Q: The target is a SecDF P1 head subdomain domain-containing protein from Micrococcales, possibly just one domain of it: MNTRFGVRSGALFAGVLLLTGCTSAAGGDTPSSVKPLEFRLVTSSVDGACDARALTSHDPGTACNMAGTITYELGESLGAVTPTSVTSPTGQGSANSVVLELSTADTSTLGTVSGGAVGKKLAILLDGRVLSAPLVAAPITAGPLTLAFASASEAEQTAAALKGTETP

The starting minibinder is: QNVPEQLLIQVIFPKGDRTFRIDIFAFYYENRREMIVFVIIWDENGRLIKEFERTERNVGPEEQKEFILRVIYEAIEFLERYQ

A model of the two together, with the target as the first chain:
């Protein structure tokens, strides 16, 4: 069979322009998706000002933490999960955490990635920058995934960034 | 340095025909010798059962594991009494 697969670059401009009025779909222009989280092993880190660009490929590379105060050397991408919902702390508890609901498939991905990271620092990245890089003591096999932070402000900023409501 | 060392532990705790998950997040601030441990407990359906934090001061690097273990035991004791 001599079927050559032609490369077709189609810019599908499916511009569905929803004008004002009663034409809005259910939910309208609400944010529709939470941003994905990527996982990588930390090979080394150095405290201090960081000017690395955000990672844009799956290859090993250098990345800053969100605050630009740590430089990480990271392995290749181990995979990614896209939370189905994000809950930030809003009550009187002192929980400095963000709770991420995951699909069954992404829970399985987390289990595989974290299982391979036991005894190592696992960097968790948003938009190519490191949110946190905890040492993993055992596989994380069940959701929801909780990210904990040193302060409530960090947790709130992270939740907003995941929902796409925080400016960079 | 105000950047803490961080450790993540997940413990699966079976009790009768139920299964609980204990998520532990430890933050160690070497410069002020302080450790903060957050604990979140979930049931088998992902329902939040309990969360709490514990702080200990004057913790050297060698005492970190002992403090974390005491906090884990506290969570297990809670679950052993939990309806």

A: All structures and outcomes here are computed predictions about the interface, not measurements.

Q: What does Ile40Phe do, in the binder's third strand?

A: It ranks about the same, so the starting sequence remains the working design. Ile40 only grazes the target's Ser97 and Thr146, whereas the larger ring rests against both and reaches Ser94. However, the pose shifts and binder Gln6 loses its hydrogen bond to the backbone of target Ala148, which may cancel the gain.

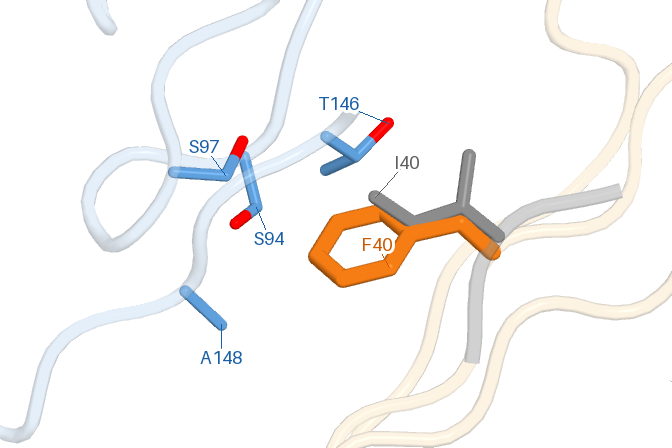
Ile40Phe, with the old side chain gray, the new one orange, and target Ser94, Ser97, Thr146 and Ala148 blue. In every panel, a dashed line is a polar contact in that particular model; some don't hold up in repeat predictions, and the text doesn't count them.

Q: How about Gln10Asn + Phe27Ile + Glu51Leu?

A: The calculation strongly disfavors it. In the working design, Gln10 hydrogen-bonds to the target backbone at Thr141 and Ala142, Phe27 lies against target Ala148 and Phe149, and Glu51 skims target Ala95. A shorter amide and a missing ring could weaken that hold, but the variant cannot be placed reliably, so its contacts are unknown.

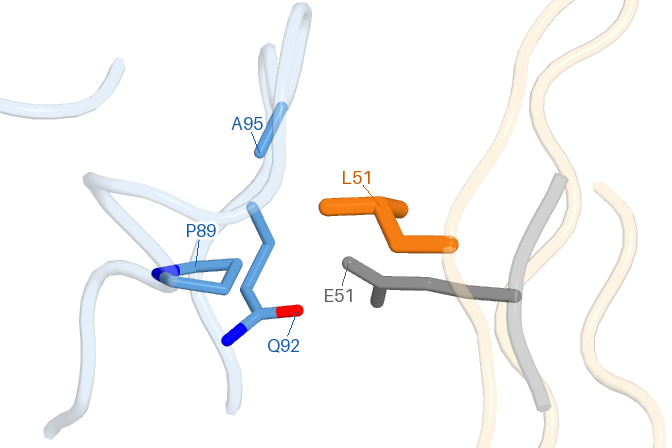
Glu51Leu, shown with target Pro89, Gln92 and Ala95.

Q: And Leu7Asp + Glu51Tyr?

A: Predicted affinity falls sharply, and no dependable pose emerges. Leu7, in the binder's first strand, normally leans on target Leu135. A charge beside that nonpolar side chain is plausibly costly, although the tyrosine may also contribute.

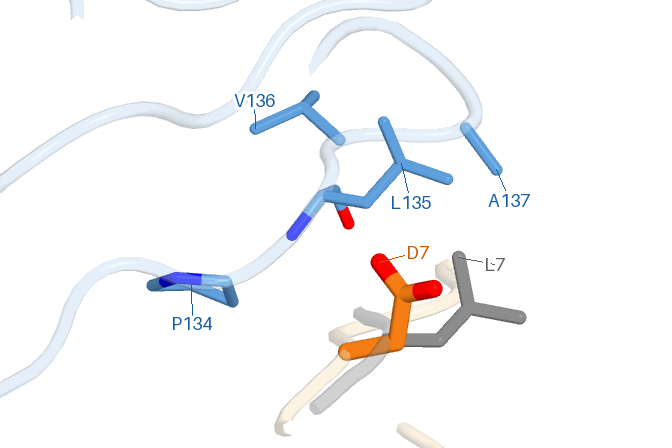
Leu7Asp laid onto the earlier pose, with target Pro134, Leu135, Val136 and Ala137.

Q: What happens with Arg21Leu + Glu51Phe?

A: The ranking hardly moves, and neither mutation is kept. Arg21, in the second strand, hydrogen-bonds to the target backbone at Ala142, Gly143 and Pro144, while leucine simply touches Ala142. The pose shifts, and binder Gln6 loses its bond to target Ala148. Phe51, in the fourth strand, now meets target Gly93 and Ser94, perhaps compensating.

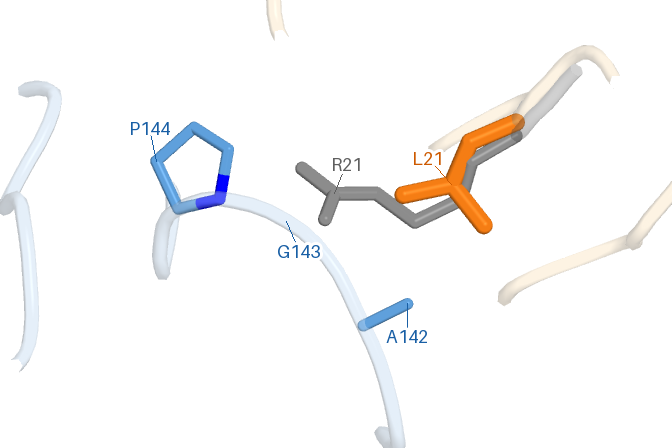
Arg21Leu beside target Ala142, Gly143 and Pro144.

Q: What about Leu8Ile + Trp42Phe?

A: This variant ranks higher and becomes the working design. Ile8 preserves the first strand's backbone hydrogen bonds with target Leu135 and Ala137, still touches Pro134 and Ile140, and adds Val136. Isoleucine branches close to the backbone, which suits a strand and may fit this nonpolar patch better. In the third strand, Phe42 makes less contact with target Val99 than tryptophan does, but the two mutations' effects cannot be separated.

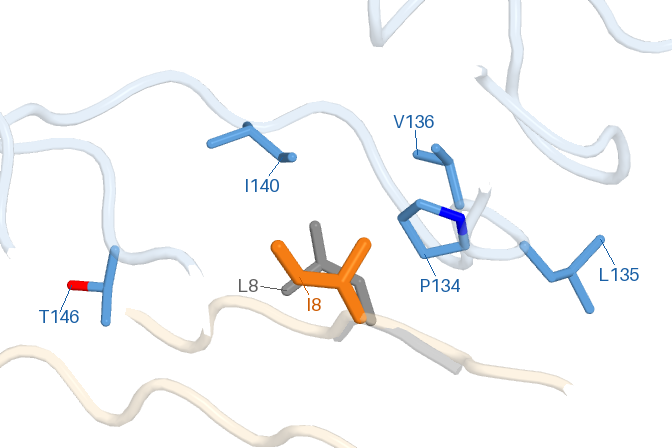
Leu8Ile among target Pro134, Leu135, Val136 and Ile140.

Q: How does Gln10Glu + Phe27Met fare?

A: It is expected to be a much weaker binder, with no trustworthy pose. Charged glutamate cannot donate hydrogen bonds as Gln10 can to the target backbone at Thr141 and Ala142. Methionine lacks the flat ring that Phe27 presents to target Ala148 and Phe149. Either loss could matter.

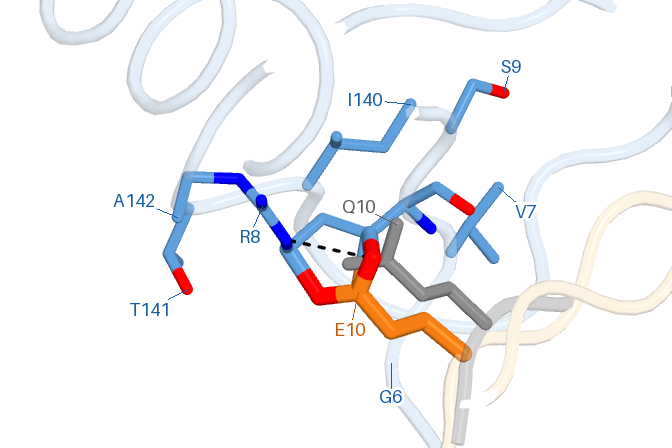
Gln10Glu with target residues including Ile140, Thr141 and Ala142.

Q: What comes of Gly46His, in a binder loop?

A: Predicted affinity rises, and the mutation is carried forward. Glycine has no side chain and makes no lasting contact here, whereas the histidine ring settles against target Pro144. As the only mutation, it earns the credit, probably by extending the interface into this loop.

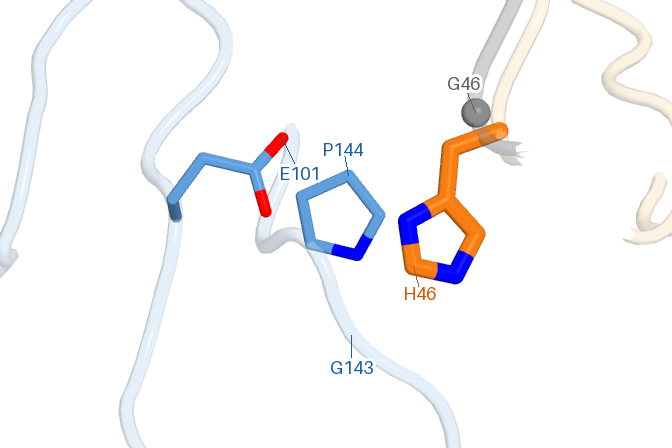
Gly46His near target Glu101, Gly143 and Pro144.

Q: And Arg21Met + Glu51Gln?

A: The calculation strongly favors the pair, and both join the working design. Met21 trades arginine's hydrogen bonds to target Gly143, Pro144 and Thr146 for close contact with Ala142 and Gly143. At binder position 51, the hydrogen bond to the target backbone moves from Ser94 to Gly93.

Elsewhere, binder His46 gains a hydrogen bond to target Glu101 and binder Phe42 closes onto target Val99, while contacts with target Asp47 and Asn96 disappear. The benefit may therefore come partly from neighbors fitting better.

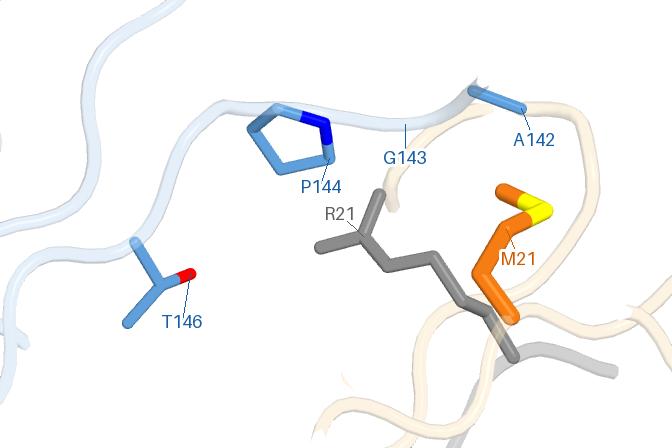
Arg21Met with target Ala142, Gly143, Pro144 and Thr146.

Q: What is the effect of Ile12Lys + Asp23Glu?

A: It ranks far lower. Binder position 12 stays at the fringe of target Thr141 and Ala142, and the longer Glu23 gains a hydrogen bond to target Thr146. The pose shifts, separating binder Leu7 from target Ala137 and binder Met21 from target Gly143. These modest changes do not readily explain so large a drop.

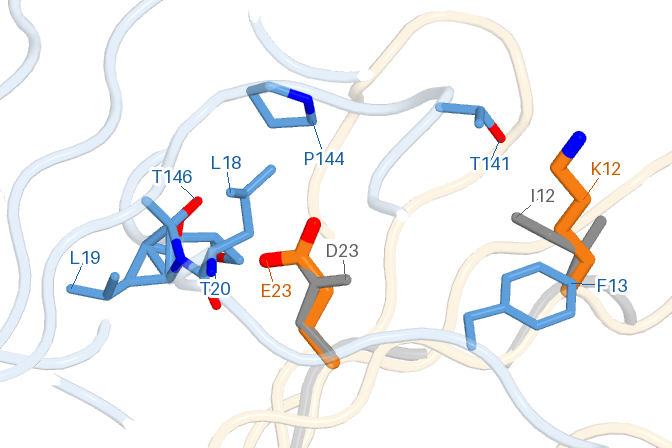
Ile12Lys + Asp23Glu, the old binder laid onto the new pose, with target residues including Thr141, Pro144 and Thr146.

Q: How about Gln6Thr + Leu7Thr, both in the first strand?

A: Predicted affinity is essentially unchanged, and the working design stays. Thr6 retains the backbone pairing with target Leu135 and the contact with Pro134, but lacks glutamine's bond to Ala148. Thr7 still touches target Leu135, though no longer Ala137. The backbone pairing seems to matter more here than those side-chain contacts.

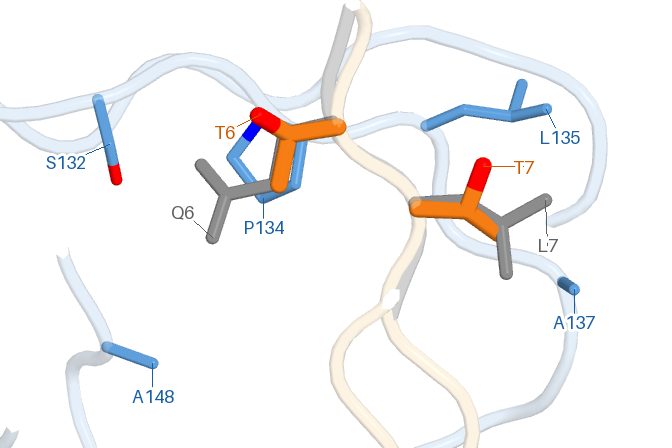
Gln6Thr + Leu7Thr alongside target Pro134, Leu135, Ala137 and Ala148.

Q: And Leu7Arg + Ile8Lys?

A: This is expected to hurt badly, and the binder's placement becomes uncertain. Between them, Leu7 and Ile8 cover the target's nonpolar run from Pro134 to Ala137, plus Ile140. Two positive charges would probably give up favorable contact with water there for little return.

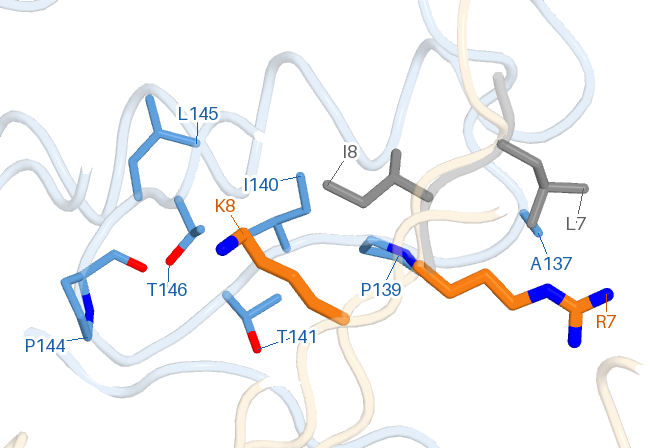
Leu7Arg + Ile8Lys laid onto the earlier pose, with target residues including Ala137, Ile140 and Leu145.

Q: What does Ile8Leu + Phe42Asn do?

A: It ranks far below the working design. Returning to leucine loses the contact with target Val136, and the small, polar Asn42 keeps target Pro144 but loses Val99. Binder Met21 also leaves target Gly143. New contacts with target Ser132, Leu147 and Asn96 apparently cannot make up for reduced coverage of the two valines.

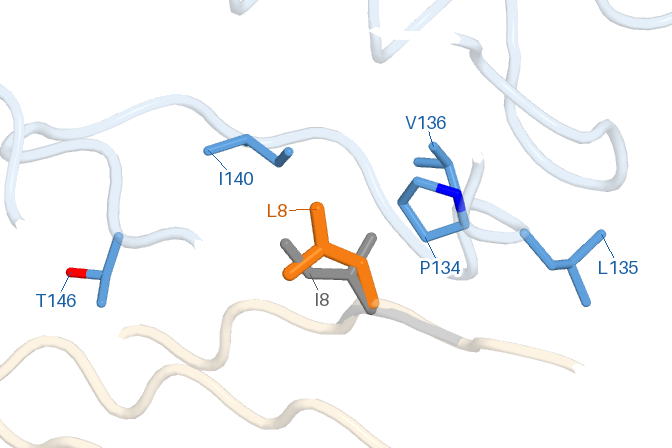
Ile8Leu among target Pro134, Leu135, Val136 and Ile140.

Q: What about Val3Asn + Phe42Met + His46Tyr?

A: Predicted affinity drops steeply. In a shifted pose, the binder's loop residue Asn3 stays against target Ile70 and adds a hydrogen bond to Thr69, but Met42 loses target Val99. Tyr46 bonds to the backbone of target Gly143 while giving up histidine's bond to Glu101. The Val99 and Glu101 losses are plausible causes, though no single mutation can be blamed.

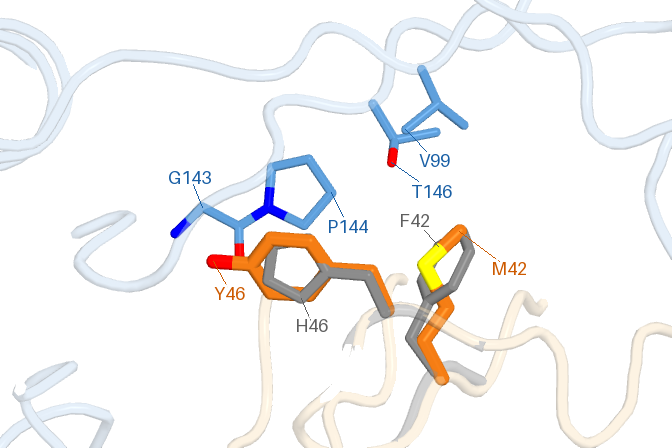
Phe42Met + His46Tyr, the old binder laid onto the new pose, with target Val99, Gly143, Pro144 and Thr146.

Q: How does Leu7Thr + Ile9Met + Met21Gln turn out?

A: It is expected to be a stronger binder and becomes the working design. Thr7 only brushes target Leu135 and Ala137, but the longer Met9 reaches target Ala138 as well as Ala137. Gln21 hydrogen-bonds to the target backbone at Ala142 and Pro144, suggesting that a neutral amide suits this loop. Binder Gln10 also fits closer to target Ala142, and binder His46 adds a bond to the backbone of target Gly143. The gain belongs to the three mutations together.

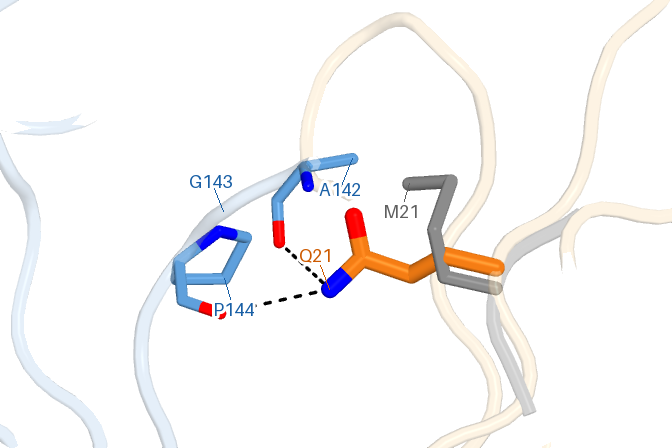
Met21Gln beside target Ala142, Gly143 and Pro144.

Q: And His46Ala?

A: The calculation heavily disfavors it. Histidine bonds to target Glu101 and Gly143 and lies against Pro144, whereas alanine manages only a faint contact with Val99. The pose shifts too, costing contacts with target Ala148 and Ala150. His46 thus appears to help hold the whole binder in position.

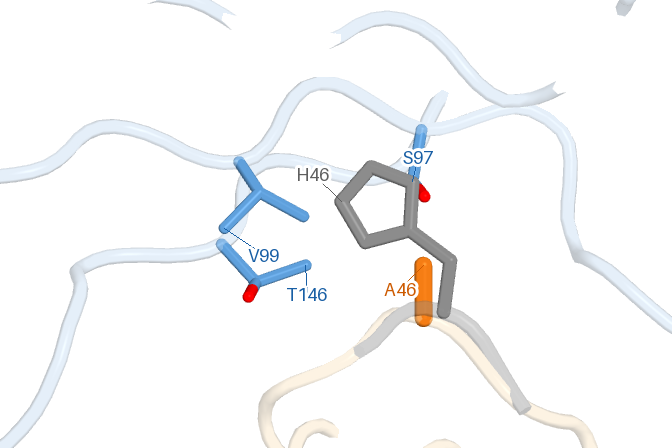
His46Ala, the old binder laid onto the new pose, with target Ser97, Val99 and Thr146.

Q: What happens with Phe25His + Phe38Lys?

A: It ranks roughly level and is not adopted. His25, in the second strand, keeps a ring against target Thr146 and Ala148, reaches Leu147 and hydrogen-bonds to Thr146. Lys38 replaces a marginal contact with a bond to the backbone of target Phe149. These gains may be offset as binder Pro4 leaves target Ala150 and binder Gln6 loses its bond to target Ala148.

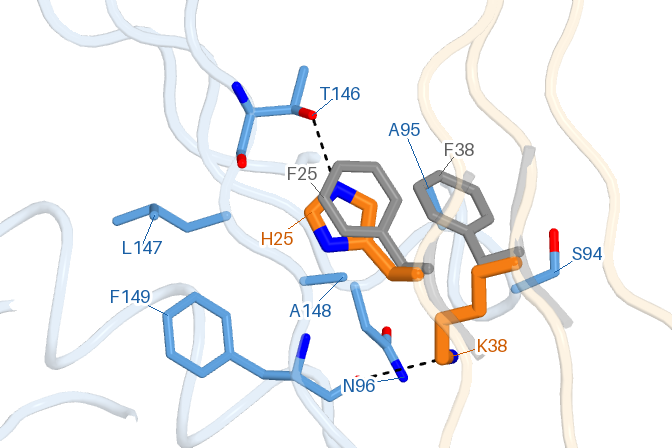
Phe25His + Phe38Lys with target residues including Thr146, Leu147, Ala148 and Phe149.

Q: What about Ile8Tyr + Phe27Ile?

A: A much weaker binder is predicted. Tyr8 keeps the backbone pairing and reaches target Leu145 but loses Val136. Ile27 loses target Ala148 and only skims Phe149 and Ala150. The pose shifts, and binder Pro4, Gln6 and Met9 each lose a contact, despite gains at target Thr146 and Asn96. Excess bulk at position 8, the missing ring at 27, or both may be responsible.

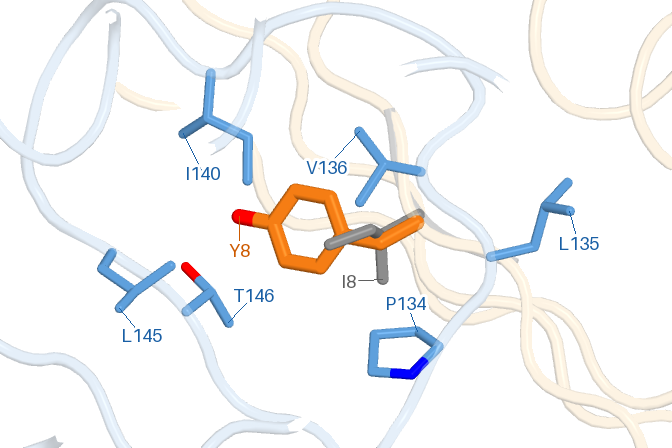
Ile8Tyr among target Pro134, Val136, Ile140 and Leu145.

Q: Which design ranks highest overall?

A: The one carrying Leu7Thr + Leu8Ile + Ile9Met + Arg21Gln + Trp42Phe + Gly46His + Glu51Gln. It ranks far above the start, and its interface is confidently predicted.

Its sequence is: QNVPEQTIMQVIFPKGDRTFQIDIFAFYYENRREMIVFVIIFDENHRLIKQFERTERNVGPEEQKEFILRVIYEAIEFLERYQ

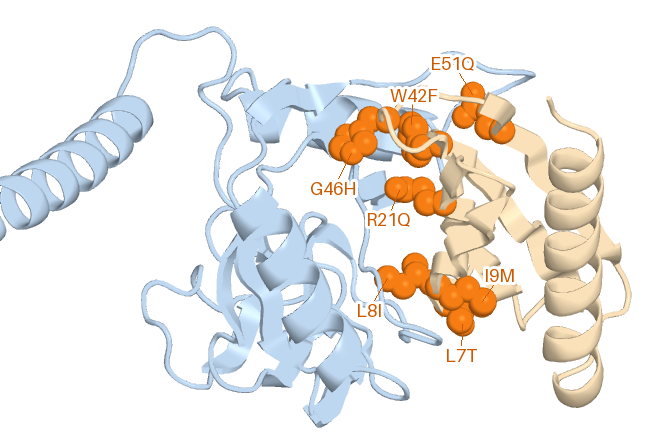
The whole final complex, with the target pale blue, the binder pale orange and side chains that differ from the start as orange spheres.

Q: What does this target want from a binder?

A: The predictions favor a first strand that pairs, through positions 6 and 8, with the backbone of target Leu135 and Ala137. Isoleucine at 8 fits target Pro134, Val136 and Ile140, with Met9 covering target Ala137 and Ala138. Along the target's loop from Thr141 to Pro144, the favored design offers neutral hydrogen-bond donors, Gln10 and Gln21, although position 21 also accepts nonpolar side chains.

Rings supply much of the rest: binder Phe27 against target Ala148 and Phe149, binder Phe25 against target Thr146, and binder Phe42 against target Val99 and Pro144. The clearest case, supported by single mutations, is histidine at 46, which links target Glu101, Gly143 and Pro144.

Threonine at binder positions 6 and 7 and histidine at 25 appear tolerated. The predictions argue against removing His46 and, less certainly because the mutations come in combinations, against charges at 7, 8, 10 or 12, glutamate at 23, tyrosine at 8, shortening Gln10, or losing the rings at 27 and 42. Extra hydrogen bonds alone do not guarantee a higher rank, especially when established contacts are lost.